# Mutating a minibinder against Immunity protein 35

The target is Immunity protein 35, from Burkholderiaceae.

Target sequence: MELTAEQAKEVAQRTITKAGWEGVDAVVVDKYTQEFDVGWVFYYQSARFLETGEFGLSLVGNAPIFVSRVGGYSAFISYLRPVVESIEAFRVCGNANA

Starting binder: PLLRDNYTYNMLIEGLKYLKKAAEKGASVEELKKLLKRFPKGVAEYIAQGIDFDDPEETRRLIIENAEEVLKELQ

Folding the sequences together gives this model.
């Protein structure tokens, strides 16, 4: 079954919450979401940082989340290589981190 | 160019610039430690290497130097 963008975002948000960013309520930042044929890449940030601009409340270096359009796959992916390389790894190997 | 579209990468770059600027402006050791906690563990450990946190001037100097080295490696 193919996910909608909103369903994929819900998967990402659950993944963020389950990961337990201690002391920080992290939320997906919609304007940075990247869509591909095979899924989406979601970015997230501390809600308190987004509201206040206070750097000490921010997340830095928090890995983006890929959610597949079909097949129920999701994973944190690297921010130190182009996202398209992670997308291609998923297309070829079924693993966005290959 | 492809990394410029990566929010997390851009946030790391901006965070390093913020940390360096804070040290340049004379931030306390306590504030600098608080800022370091926001970074990935490996980045924070690299920046903090060799620092005696009981020496504020040396702490600020080393944070400036080490943050600049990470910035150069990323850019």

All structures and binding effects here are computed predictions, with nothing measured in a lab.

## Step 1: Y7E

With Y7E, the binder is predicted to grip the target worse than the starting design, our first reference. Y7, in the binder's first helix, rests against target Y32 and Y43 and hydrogen-bonds to Q45. Glutamate keeps only the Y32 contact, suggesting that a charged side chain is a poor substitute for a ring on this aromatic patch.

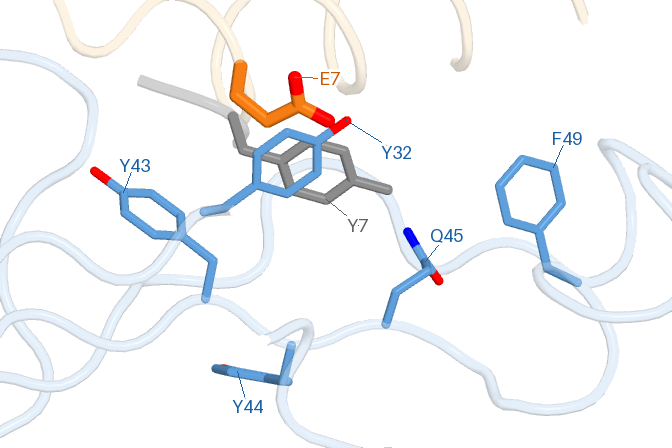
Y7E near target Y32, Y43 and Q45, with the old side chain gray, the new one orange and target residues blue. Throughout, dashed lines are the polar contacts of just the one model drawn; some don't hold up in repeat predictions, and the text doesn't count them.

## Step 2: E14R

Once E14R is introduced, the modelled interaction strengthens. E14, in the first helix, has no lasting target contact, whereas arginine reaches target F55. Its long chain and flat, positive tip may suit that aromatic ring. This variant becomes the reference.

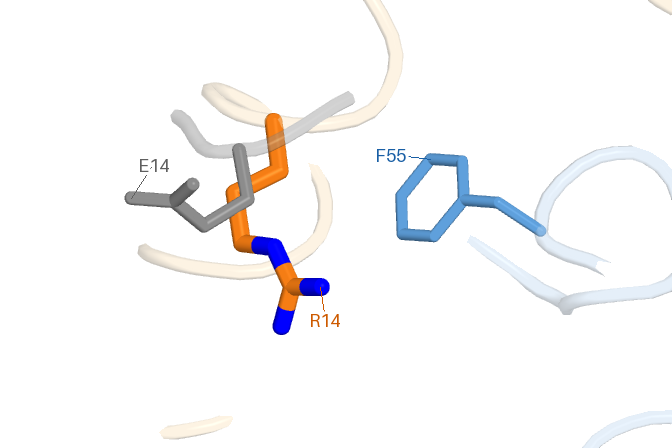
E14R beside target F55.

## Step 3: Y18T/R38W/F39M

The Y18T/R38W/F39M mutant should bind far less avidly than the reference. First-helix Y18 touches target F55 and G56 and hydrogen-bonds to E54; threonine loses all of this. In the second helix, R38W trades contact with target S58 and a backbone hydrogen bond with V60 for a bond to the G56 backbone. In the following loop, F39M leaves target V60 only grazed. Any of these losses could contribute.

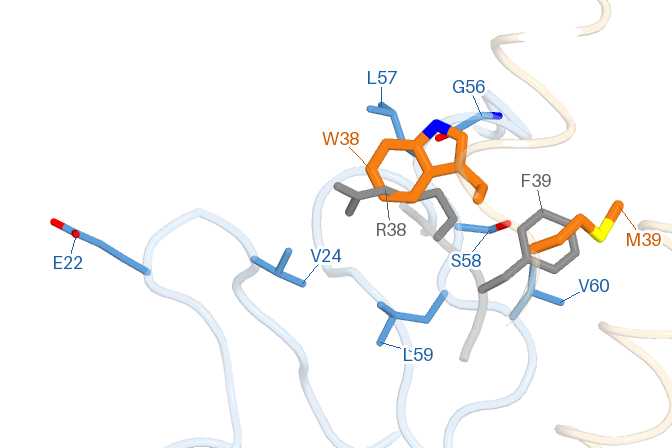
R38W and F39M along the target stretch from G56 to V60.

## Step 4: Y7N/M11I/Y18I

Y7N/M11I/Y18I vs. the reference: much weaker, by prediction. Binder N7 still meets target Y32 and Y43, adding a bond from its backbone to Y43, but loses Q45. Binder M11 lies against target F49, F55 and V60, while isoleucine only skims the surface. Binder I18 keeps just target F55. Together, the mutations appear to loosen the first helix's fit.

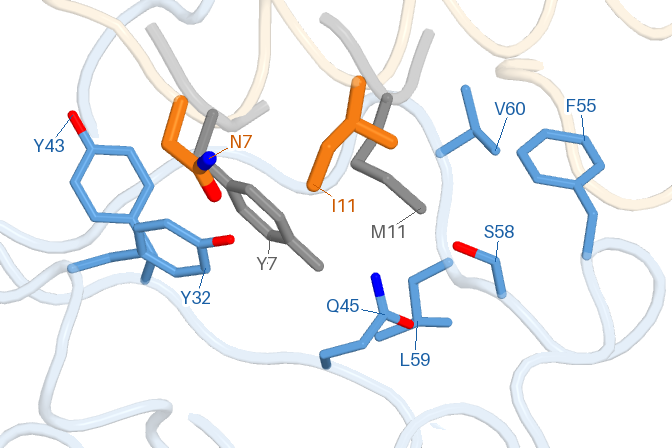
Y7N and M11I among target Y32, Y43, F55 and V60.

## Step 5: N6S/Y7D/F39P

Here's my read on N6S/Y7D/F39P: a large predicted loss in affinity. In the reference, binder loop residue N6 touches target Y79 and hydrogen-bonds to Y43, while binder Y7 and F39 cover the aromatic patch and target V60, respectively. The mutant cannot be placed reliably on the target, so its contacts offer no explanation.

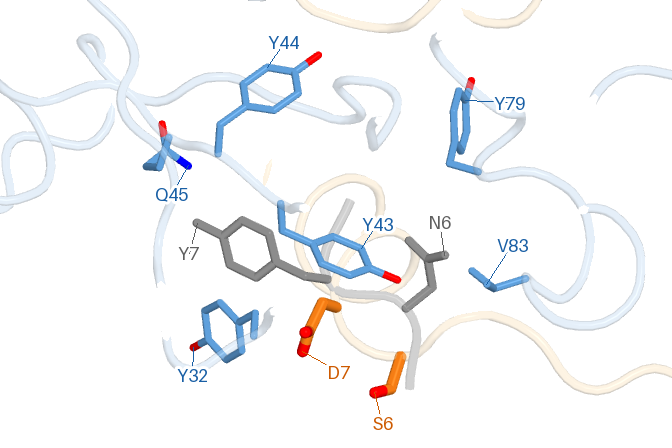
Y7D and N6S with target Y32, Y43, Q45 and Y79.

## Step 6: Y7M

With Y7M, the binder is expected to hold the target far less tightly. Methionine still touches target Y32 and Y43, but the bond to Q45 disappears, and binder T8, M11 and L12 lose contacts too. Hydrophobicity alone seems insufficient: tyrosine's rigid ring, its hydroxyl or both probably matter.

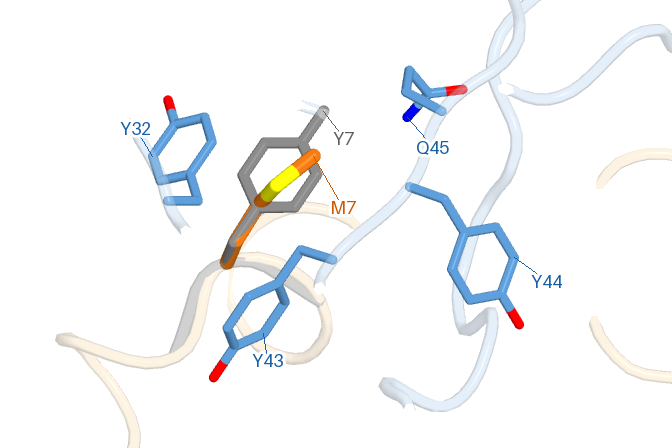
Y7M against target Y32, Y43 and Q45.

## Step 7: F39V

Once F39V is introduced, the computed interaction weakens sharply. Phenylalanine reaches from its binder loop to target V60, while valine finds no stable partner. Binder M11 also loses target V60, so the large ring may help seat other interface residues.

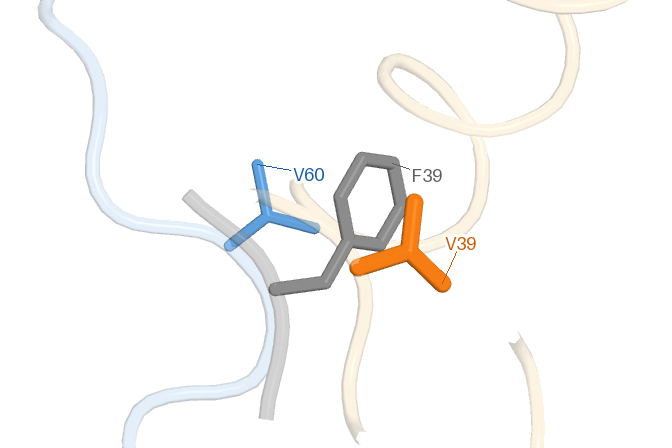
F39V near target V60.

## Step 8: P1M/Y7I/Y18K

The P1M/Y7I/Y18K mutant is predicted to bind much less avidly than the reference. At the binder's tip, where proline had no steady contact, methionine just brushes target P82 and V84. Binder I7 and K18 retain some packing but lose the tyrosines' hydrogen bonds to target Q45 and E54. Replacing those tyrosines is a plausible cause, though neither mutation is isolated.

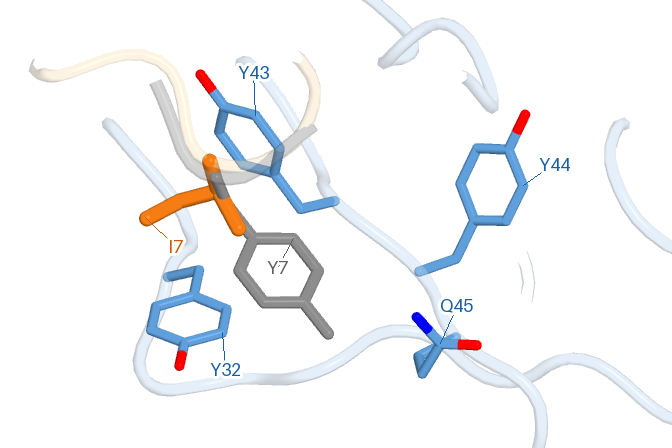
Y7I beside target Y32, Y43 and Q45.

## Step 9: P1S/L3P/P40A

P1S/L3P/P40A vs. the reference: stronger in the model. All three sit in binder loops. S1 lightly brushes target L80 through P82, and P3 adds target Y79 to leucine's contacts with L80 and R81. Binder A40 stays on target G61 and gains a backbone hydrogen bond with V60. Proline may usefully stiffen the opening loop, but the credit cannot be divided. All three enter the reference.

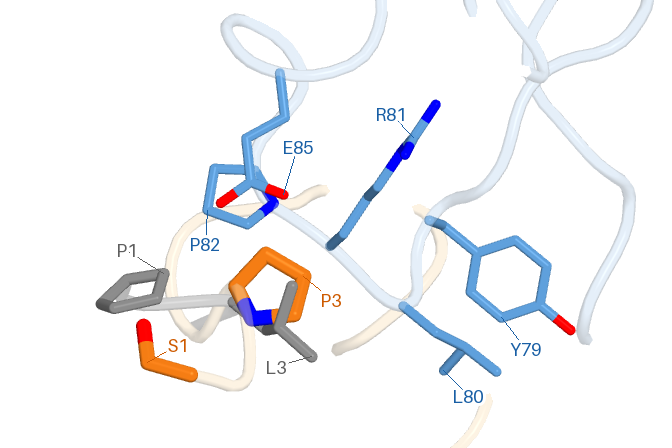
L3P and P1S along the target loop from Y79 to P82.

## Step 10: T8S/R38N/A40P

My read on T8S/R38N/A40P: an expected gain in affinity. In the first helix, S8 keeps threonine's hydrogen bond to the target N62 backbone and adds a backbone-to-backbone bond with G61. Binder N38 gives up arginine's contacts with target E22, V24 and L57 but bonds to the backbones of G56 and S58. Restoring binder P40 swaps alanine's bond with target V60 for contact with Y79.

Short polar side chains may fit this target loop's exposed backbone better, although the mutations are only tested together. This variant is the new reference.

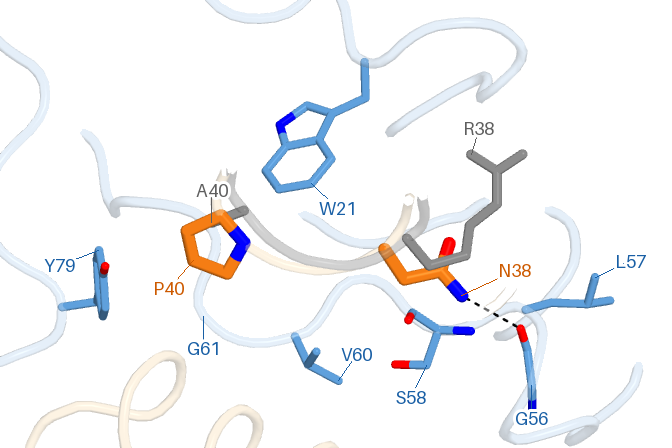
R38N and A40P with target G56, S58, V60, G61 and Y79.

## Step 11: S8F

With S8F, the binder's predicted grip is far worse. Serine nestles among target G61, P64 and Y79. Phenylalanine lies against target Y43 and Y79 and loses the hydrogen bonds to G61 and N62, probably because it is too bulky for that niche and lacks a hydroxyl.

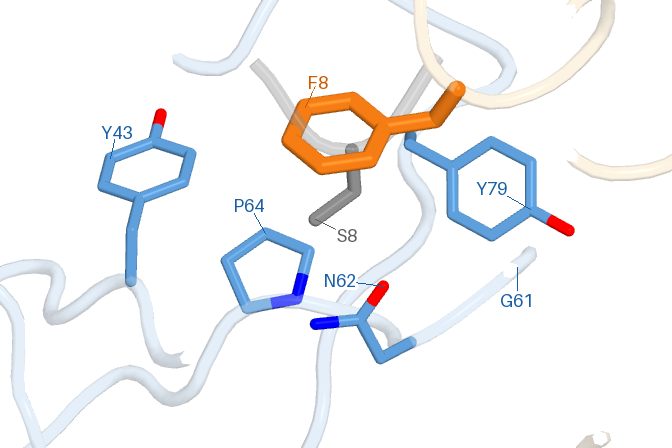
S8F among target Y43, G61, N62, P64 and Y79.

## Step 12: M11I/R14E/N38R

Once M11I/R14E/N38R is introduced, the modelled interaction becomes much weaker. Binder R38 lacks asparagine's bonds to target G56 and S58, and binder S8 loses its bond with target G61. Positions 11 and 14 keep their partners, so contacts say little about their share, though R14E undoes the favorable mutation of step 2.

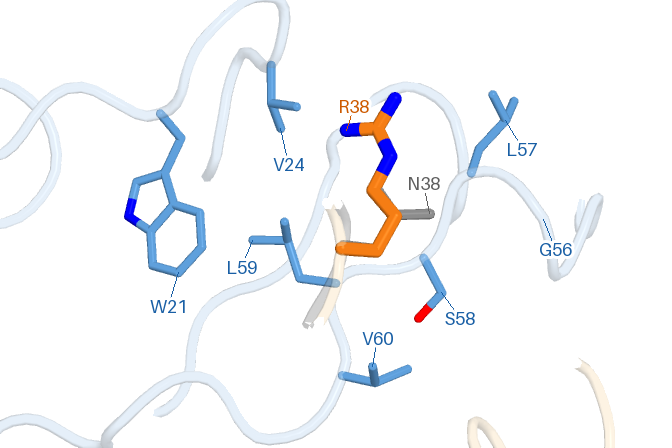
N38R beside target G56, S58 and V60.

## Step 13: P3Y/Y9W/Y18L

The P3Y/Y9W/Y18L mutant is expected to bind far less avidly than the reference. Binder P3 sits against target L80, R81 and P82, whereas tyrosine makes no lasting contact. Nearby, binder D5 lets go of target P82 and V83. In the first helix, W9 firms up a faint contact with target L80, and L18 keeps target F55 but loses G56. A displaced opening loop may be part of the cost.

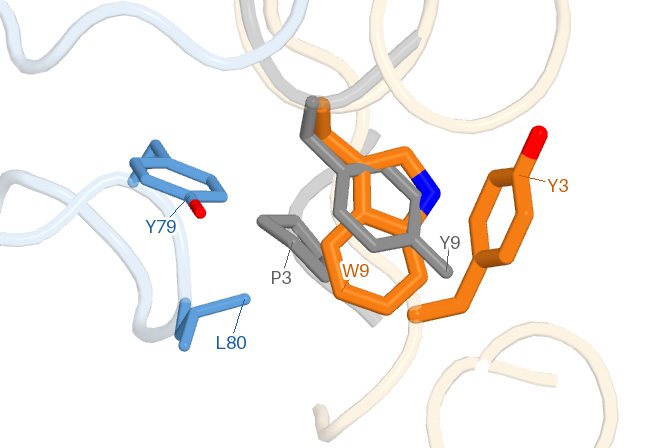
P3Y and Y9W near target Y79 and L80, with the old binder laid onto the new pose.

## Step 14: N6F/Y18T/N38M

N6F/Y18T/N38M vs. the reference: far weaker, as computed. Binder N6 now hydrogen-bonds to the backbones of target S78 and R81, while phenylalanine has no steady partner. Binder T18 keeps only target F55. Binder M38 spreads along the target loop but loses asparagine's bonds to G56 and S58. The added packing apparently cannot offset the combined losses.

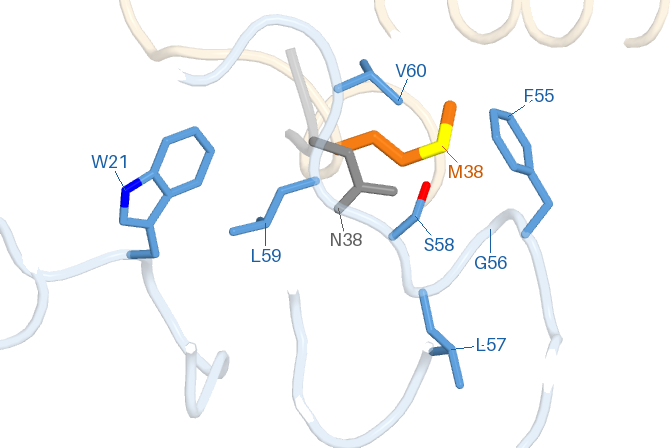
N38M against target F55, G56, S58 and V60.

## Step 15: L2F

Here's my read on L2F: probably no real difference in predicted affinity. In the binder's opening loop, leucine grazes target P82, while phenylalanine settles on L80. Binder N6 gains a hydrogen bond to target Y43, but binder D5 loses its bonds to target Q34 and Y43, so the changes may cancel. The reference keeps L2.

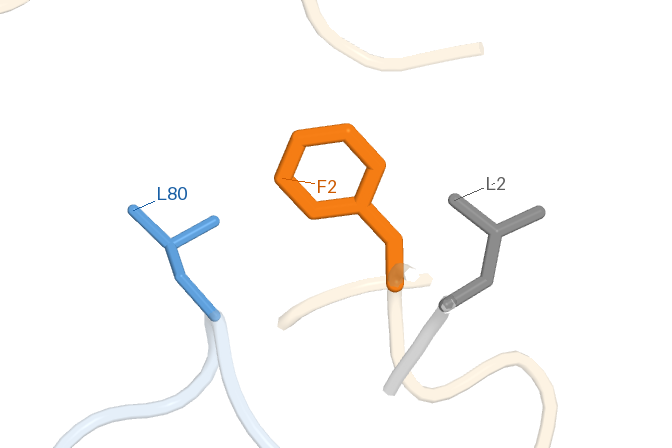
L2F beside target L80.

## Step 16: N6P

With N6P, the binder is predicted to grip far worse. Proline loses asparagine's bonds to target S78 and R81 and its packing against Y79 and V83. Binder P3 and D5 shed contacts too, suggesting that N6 anchors the opening loop or that proline distorts it.

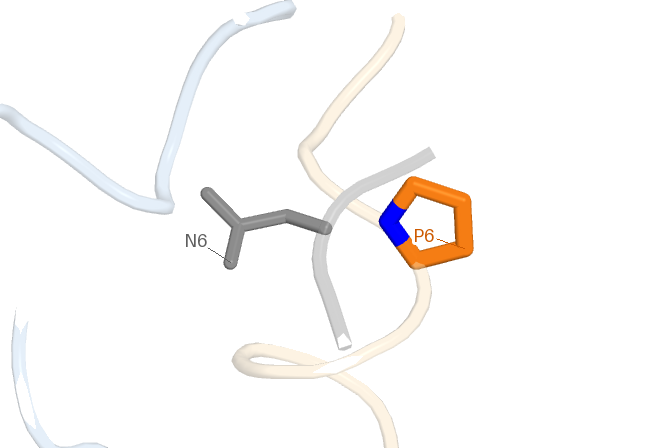
N6P, with the old binder laid onto the new pose.

## The resulting design

The best design is the reference from step 10. It carries P1S/L3P/T8S/E14R/R38N and is predicted to bind far better than the start.

Final binder: SLPRDNYSYNMLIRGLKYLKKAAEKGASVEELKKLLKNFPKGVAEYIAQGIDFDDPEETRRLIIENAEEVLKELQ

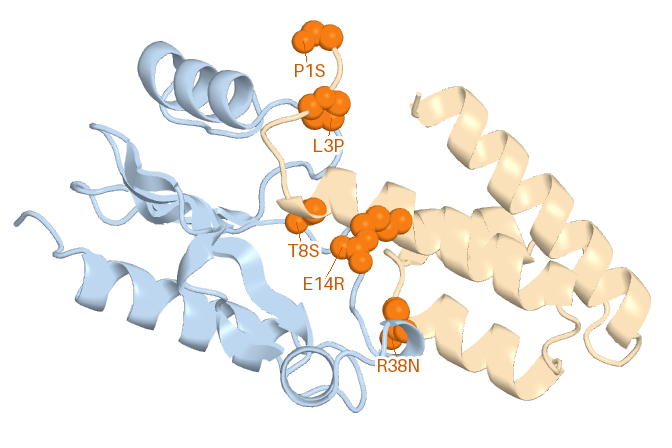
The final complex, with the target pale blue, the binder pale orange and side chains that differ from the start as orange spheres.

## What this target wants

The predictions favor short polar side chains where target loops expose their backbone: binder N6 at target S78 and R81, binder S8 at target G61 and N62, and binder N38 at target G56 and S58. They also favor binder P3 against target L80 through P82. The gains involving P3, S8 and N38 come from combined mutations, so their individual contributions are uncertain.

Against the target's aromatic and hydrophobic side chains, larger residues are favored: binder Y7 on target Y32 and Y43, binder F39 on target V60, and binder M11, R14 and Y18 around target F55. Single mutations support Y7, R14 and F39, while M11 and Y18 are only changed in groups. Y7's bond to target Q45 is absent from the final model, so its ring may be the more durable feature.

The predictions argue against replacing Y7 with a nonaromatic residue, shrinking F39, putting bulk at position 8 or placing proline at position 6. Extra hydrophobic contact, as with L2F, does not by itself ensure a predicted gain.